# Side-chain recognition of a carboxymuconolactone decarboxylase family protein by a minibinder

The target was a bacterial protein of the carboxymuconolactone decarboxylase family.

Target sequence: MTRITAPVEGPTELDQVWGKRRAYYEIFMQDYNASVGRVDPVLLELCRIRIAELVESGFDLSLRYQPAREAGVTEEKIGAVARYPESALFSDRERAALEFTEQFVIQSSAIFDQDVARVQAHLNAEEFIYLTKALGVMDQFARANSAFRIAPTASAPSTMPAFAARPATA

Starting binder sequence: GEMTVEEAIRLIEILLAELERAAKNDESAENYYRIVLRKVRREAKHVKEEGMSDEEVIREFRKLIRFMRRILRRFRRRR

Modelled complex:
Amino acid sequence: MTRITAPVEGPTELDQVWGKRRAYYEIFMQDYNASVGRVDPVLLELCRIRIAELVESGFDLSLRYQPAREAGVTEEKIGAVARYPESALFSDRERAALEFTEQFVIQSSAIFDQDVARVQAHLNAEEFIYLTKALGVMDQFARANSAFRIAPTASAPSTMPAFAARPATA
Amino acid sequence: GEMTVEEAIRLIEILLAELERAAKNDESAENYYRIVLRKVRREAKHVKEEGMSDEEVIREFRKLIRFMRRILRRFRRRR
């Protein structure tokens, strides 16, 4: 149940809270899409799910972004993200990105040089920069949704960048 | 500044024990405990393998201690 008394009607609590802030959705989508062209969408989705786990956003956990689904991410792999260190489903590249994501979300000022070196063994500088940019926008969105207690969507996980609650259609 | 390597290790052990206790009764705390434990183990291995001076070790361990304290503040406030 959201903490915000939403004056706007909408099919999801996301719409009820964010529905009048269309420019905010557009900015988020611009940032996310810029990274999709430079970083594997599967990698982005795994990191997005890890963020949602750490900040405890049920809404963001219930979403699936369409570029990642089109690139082949599976529900089995997403379900294993919480235990990625013990799971054989993840490449070393994916493990490195997930580890960096955890540290970025928890305390970016305490990231060590060897943490960066482990990521750059698997991502070139451009990929790393665009990944980190995407982590920032996904973290910001997930934290806001968590802070406002925006509820999960009632249906099966969405297959698009979720602005599944596209405010113009809600 | 005046912290020795031995004092830093002891503080890290104290903070680990505190987070482990929080993790026994809190699924969210357990999630963070596993992250912290991996980071501590990797940093301890790195320091040993690199043959770092005491001053370098203290600098690295201070960063690790700040990381751990940030996490503990999260769970202390929830109680």

All structures and effects on binding described here were computed predictions, and none was measured.

## 1. N31Q

N31, in the binder's second helix, formed a hydrogen bond with target R50. Under N31Q, predicted affinity for the target went up, and this mutant became the current lead.

Q31 kept the same partner. Glutamine carries its amide one methylene farther from the backbone, which may have let it meet the arginine with less strain.

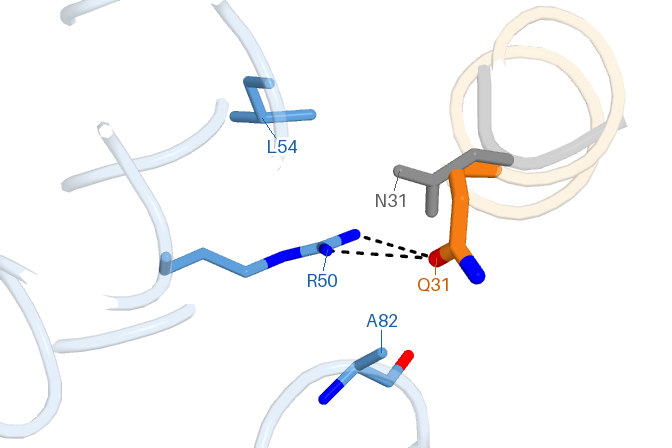
The N31Q substitution beside target R50, L54 and A82, with the old side chain in gray, the new one in orange and target residues in blue. Here and below, any dashes link polar atoms that lie close in one sampled model; the text goes by what most predictions agree on, which may be fewer bonds.

## 2. R34F and E60R

Binder R34, in helix 2, only grazed target A82 and R83, while E60, in helix 3, rested against target F112. Following R34F and E60R, the target was predicted to be bound about as well as by the current lead, which was retained.

F34 found no lasting partner. R60 stayed against F112 and added a hydrogen bond to target Q114, so an extra bond did not by itself guarantee a net gain.

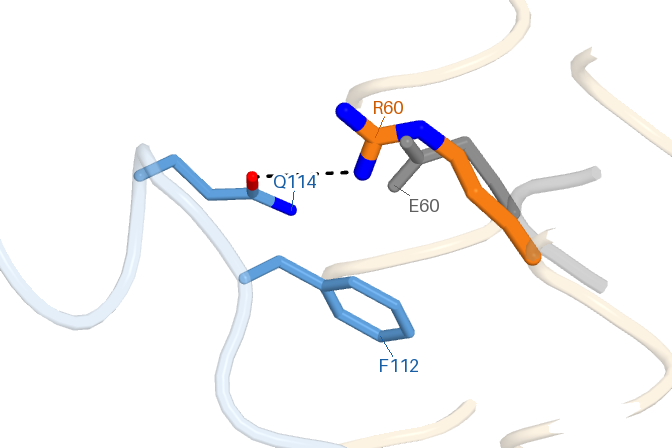
The E60R substitution with target F112 and Q114.

## 3. Q31R and R38L

Binder Q31 was hydrogen-bonded to target R50. R38, two turns along helix 2, bonded to target Y84 and lay against P85. The prediction for Q31R with R38L was a large reduction in binding, and both were dropped.

The mutant could not be placed reliably on the target. An arginine at 31 would have faced the like charge of R50, and a leucine at 38 could form no side-chain hydrogen bond. Either might have been responsible.

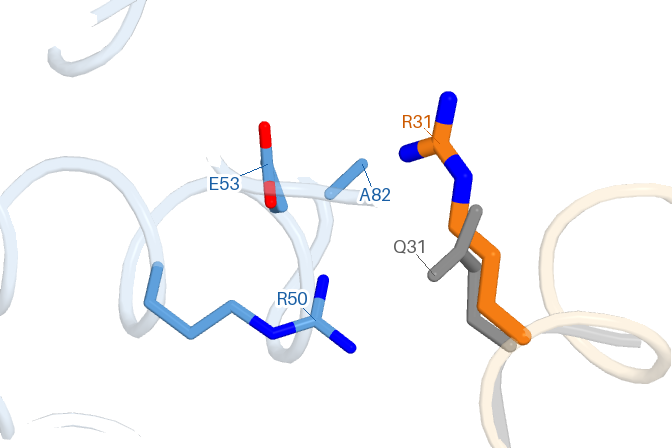
The Q31R substitution, superimposed on the earlier design's pose, with target R50, E53 and A82.

## 4. Q31E

This mutant replaced only the binder amide that bonded to target R50. Under Q31E, computed affinity went down, and glutamine stayed.

E31 formed a salt bridge with R50 but also sat close to target E53. Repulsion from that carboxylate, with the cost of stripping water from a charge, probably outweighed the new pairing. A neutral amide could serve R50 without opposing E53.

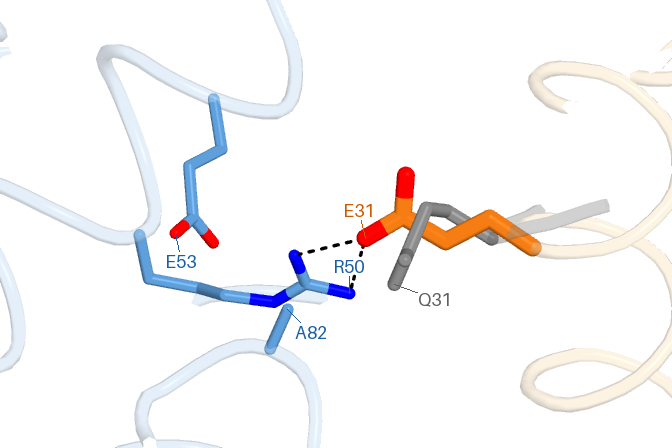
The Q31E substitution with target R50, E53 and A82.

## 5. I35L

Binder I35, in helix 2, nestled against target E102 and I106. Following I35L, the target was predicted to be bound far worse than by the current lead, so isoleucine was kept.

No dependable model of the complex emerged. Because the two residues are isomers, the likely issue was shape: moving the branch from the beta to the gamma carbon may have spoiled a close fit.

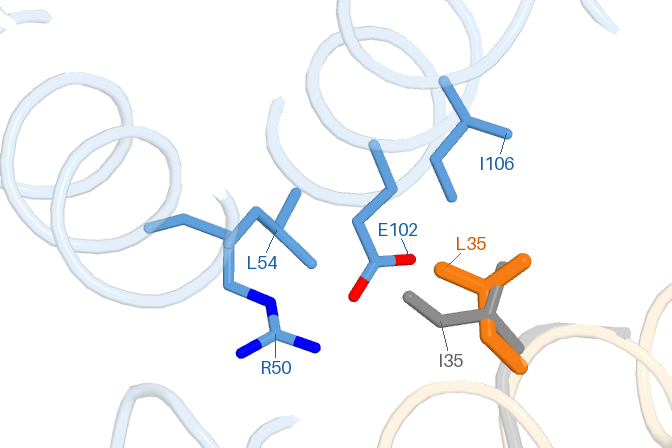
The I35L substitution with target R50, L54, E102 and I106.

## 6. R42H, E60Q and F67L

Binder R42, in helix 2, formed a salt bridge with target E99 but lay against the like-charged R118. In helix 3, E60 touched target F112, and F67 covered target Q103, I106 and A110. Together, R42H, E60Q and F67L were predicted to enhance binding, and the mutant became the current lead.

H42 hydrogen-bonded to both E99 and R118, Q60 remained on F112, and L67 contacted I106 and target Q107. Binder I35 also reached target L54. A largely neutral histidine plausibly relieved the repulsion from R118, although no substitution was tested alone.

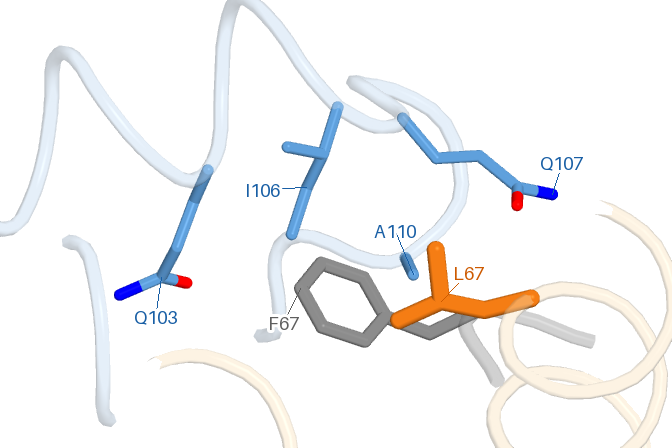
The F67L substitution with target Q103, I106, Q107 and A110.

## 7. K63T and L67S

In binder helix 3, K63 leaned on target F112, and L67 on target I106 and Q107. Under K63T and L67S, modelled affinity rose, and both entered the current lead.

T63 touched target A110 as well as F112, and S67 hydrogen-bonded to Q107. Binder R38 switched its salt bridge from target E102 to E99 and lost its bond to Y84. The shorter side chains may have let helix 3 settle against the target loop bearing Q107, A110 and F112, but their contributions could not be separated.

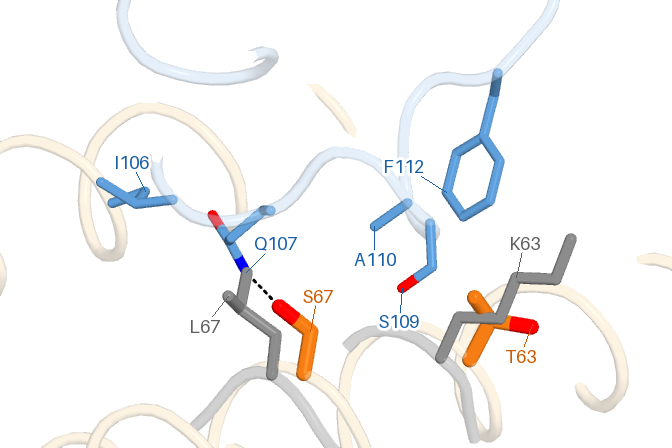
The L67S and K63T substitutions with target I106, Q107, S109, A110 and F112.

## 8. Y32I and S67A

Binder Y32, in helix 2, lay across target L54 and I106 and hydrogen-bonded to the L54 backbone. Binder S67 bonded to target Q107. Following Y32I and S67A, the target was expected to be bound less well than by the current lead, and neither was kept.

I32 touched only I106, and A67 met Q107 without bonding to it. Each substitution removed a hydroxyl that had a partner, so either or both could account for the decline.

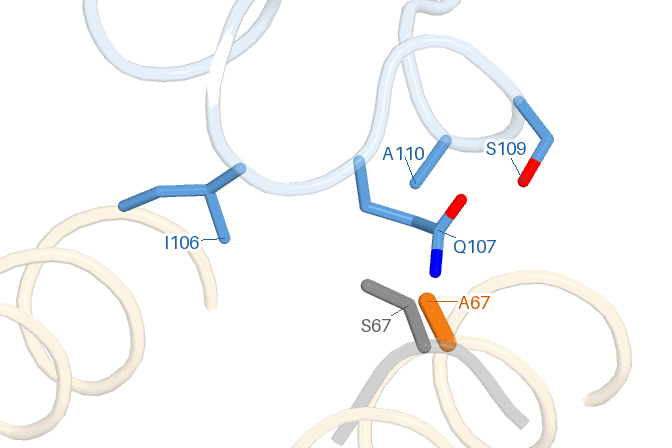
The S67A substitution with target I106, Q107, S109 and A110.

## 9. S67L and R70N

Binder S67 held the hydrogen bond to target Q107, while R70, a turn farther along helix 3, merely brushed target S109. The prediction for S67L with R70N was reduced binding, leaving the current lead in place.

L67 returned to I106 and Q107, and N70 took over the bond to Q107. Binder K39 lost contact with target F112, and binder I71 with Q107. The result was consistent with a preference for serine at 67, though N70 may have shared in the loss.

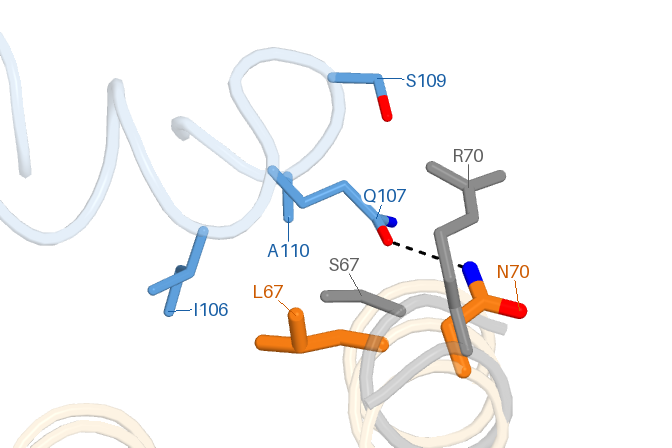
The S67L and R70N substitutions with target I106, Q107, S109 and A110.

## 10. S28L, E43A and M68L

Binder S28, in helix 2, and M68, in helix 3, scarcely reached target E56 and Q107, respectively. Binder E43, in helix 2, touched target F112 and Q114 and bonded to Q114, but lay near the like-charged D115. Under S28L, E43A and M68L, predicted affinity held about steady, and the current lead stood.

L28 settled on target L54 and E56, A43 retained only a faint contact with Q114, and L68 had no consistent partner. A gain at 28 might have offset a loss at 43, or all the effects might have been small.

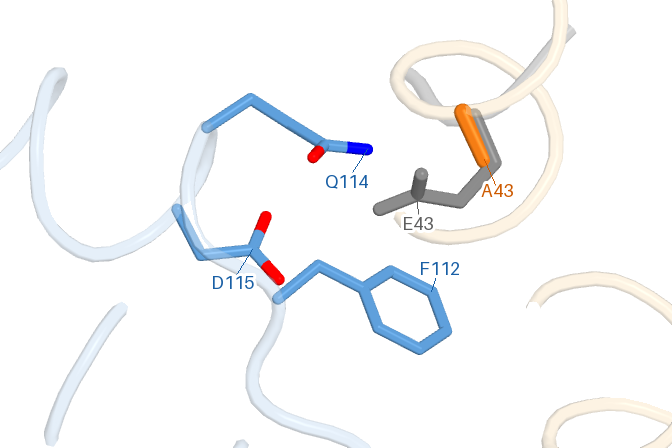
The E43A substitution with target F112, Q114 and D115.

## 11. R34E and E43A

In the current lead, binder R34 hydrogen-bonded to the backbone of target A82, and E43 engaged target F112 and Q114. Following R34E and E43A, the target was predicted to be bound far more weakly, and the pair was discarded.

The mutant's position on the target was uncertain. E43A had been tolerated in mutant 10 and an uncharged residue at 34 in mutant 2, which cast suspicion on the new negative charge. Those mutants carried other substitutions, however, so the inference was tentative.

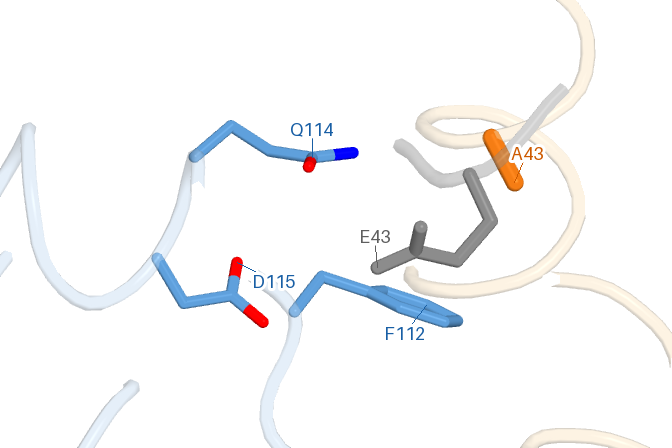
The E43A substitution with target F112, Q114 and D115.

## 12. K39F

Binder K39, in helix 2, ran along target Q103, A110 and F112, bonded to the A110 backbone and formed a salt bridge with D115. K39F was predicted to reduce binding sharply and was not adopted.

No trustworthy bound arrangement was found. Lysine offered a flexible hydrocarbon stem and a charged tip, and the site apparently used both. A rigid phenyl ring could replace neither polar interaction and may have been too broad.

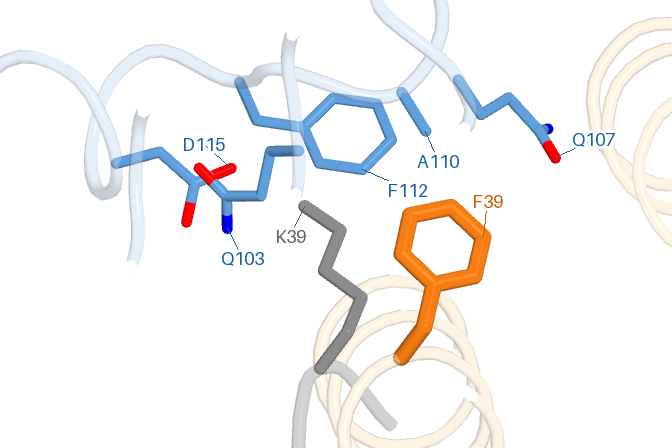
The K39F substitution with target Q103, Q107, A110, F112 and D115.

## 13. Q31M and V36H

Binder Q31 bonded to target R50, while V36, also in helix 2, was barely within reach of target I106 and Q107. Under Q31M and V36H, computed affinity fell steeply, and both were rejected.

M31 lay against target R50, E53 and L54 without the hydrogen bond, and H36 only skimmed I106. Binder I35 lost contact with L54, and binder K39 came near the like-charged target R118. Losing the amide was a plausible cause, but the bulkier histidine might also have disturbed the fit.

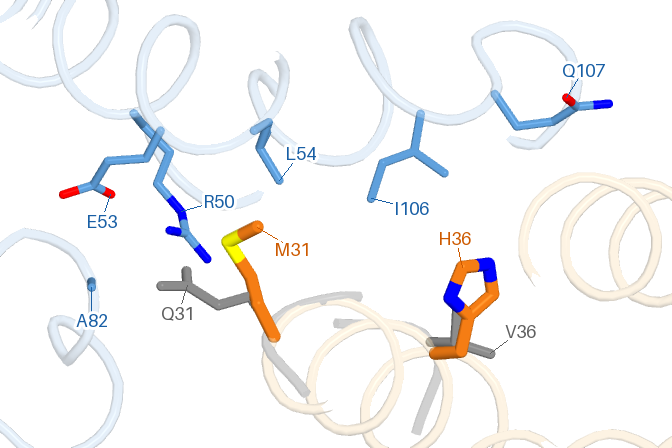
The Q31M and V36H substitutions with target R50, E53, L54, A82, I106 and Q107.

## 14. S28D, Y32K and E43L

Along binder helix 2, S28 grazed target E56, Y32 engaged target L54 and I106, and E43 met target F112 and Q114. Following S28D, Y32K and E43L, the target was expected to be bound much less well than by the current lead, which remained unchanged.

The mutant adopted no convincing position on the target. D28 would have brought an acid near E56, K32 a charge onto a hydrophobic patch, and L43 no means of bonding to Q114. Their individual costs were unresolved.

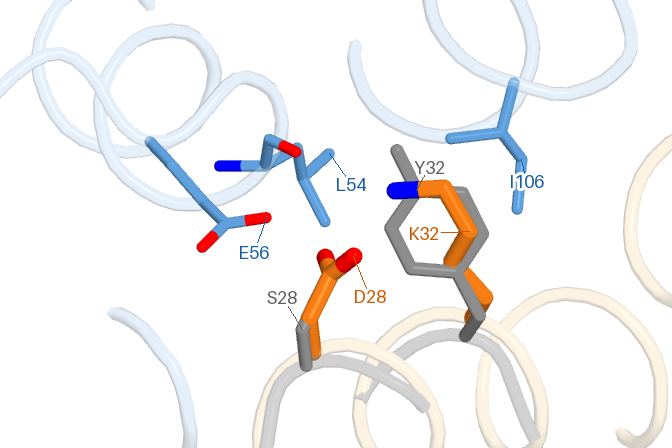
The Y32K and S28D substitutions, superimposed on the earlier design's pose, with target L54, E56 and I106.

## 15. I71Q and R78L

In binder helix 3, I71 rested on target I106 and Q107, and R78 formed a salt bridge with target E56. The prediction for I71Q with R78L was greatly reduced binding, and neither was carried forward.

Q71 hardly reached I106, and L78 had no stable contact. Binder I35, R38 and K39 also lost contacts, suggesting that giving up a hydrophobic contact and a charge pair together had loosened helix 2 as well.

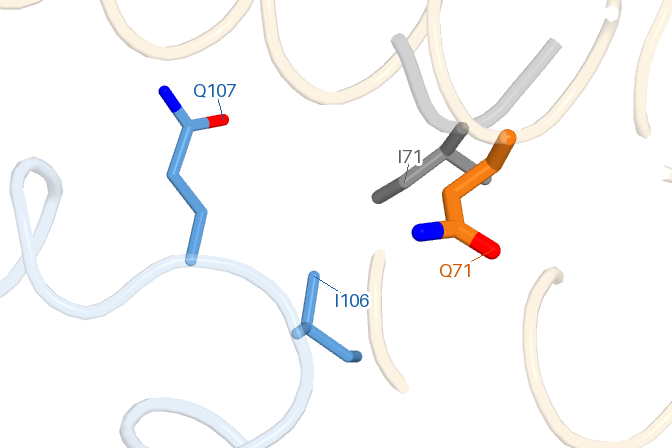
The I71Q substitution with target I106 and Q107.

## 16. S28L and R34W

Binder S28 made only marginal contact with target E56, and R34 bonded to the backbone of target A82. Under S28L and R34W, predicted affinity went up, and the mutant became the current lead.

L28 lay against target L54 and E56, W34 had no persistent target contact, and binder R38 moved its salt bridge from target E99 back to E102. The added packing at 28 was the most visible explanation. Yet L28 had brought no net gain in mutant 10, and an indirect effect of W34 could not be excluded.

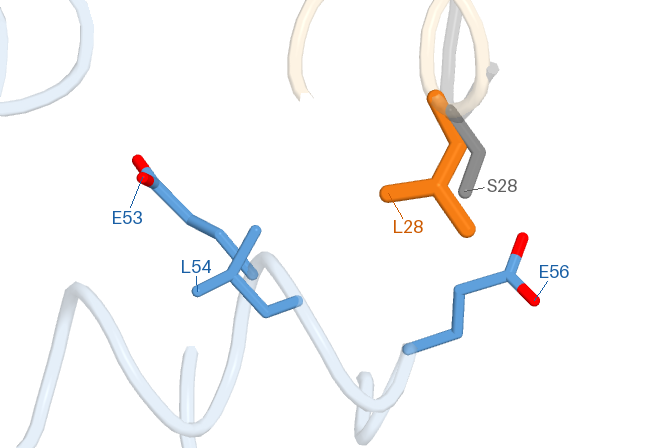
The S28L substitution with target E53, L54 and E56.

## The resulting design and the target's preferences

Mutant 16 was the best design overall, with a confidently modelled interface and far better predicted binding than the start. It carried S28L, N31Q, R34W, R42H, E60Q, K63T and F67S.

Final binder sequence: GEMTVEEAIRLIEILLAELERAAKNDELAEQYYWIVLRKVRHEAKHVKEEGMSDEEVIRQFRTLIRSMRRILRRFRRRR

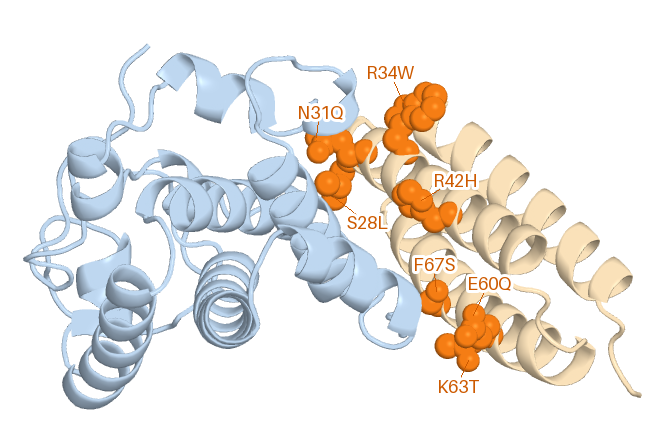
The whole final complex, with the target in pale blue, the binder in pale orange and side chains that differ from the start as orange spheres.

The predictions favored hydrophobic cover for target L54 and I106, supplied by binder L28, Y32, I35 and I71, with Y32 also bonding to the L54 backbone. The clearest requirements, drawn from single substitutions, were isoleucine over leucine at 35, lysine over phenylalanine at 39 to reach target A110 and D115, and glutamine at 31 facing target R50.

Evidence from combined substitutions favored histidine at binder position 42, between target E99 and R118, and small hydroxyl-bearing residues at 63 and 67, beside the target's Q107 to F112 loop. It also supported keeping binder R38 and R78, which paired with target E102 and E56.

The predictions disfavored charge at 31, removal of the tyrosine at 32 and a polar residue at 71, although only the acid at 31 was tested alone. Acids at 28 and 34 appeared only in mutants with much weaker predicted binding. Charged side chains seemed best avoided wherever an attractive partner on the target had a repulsive neighbor.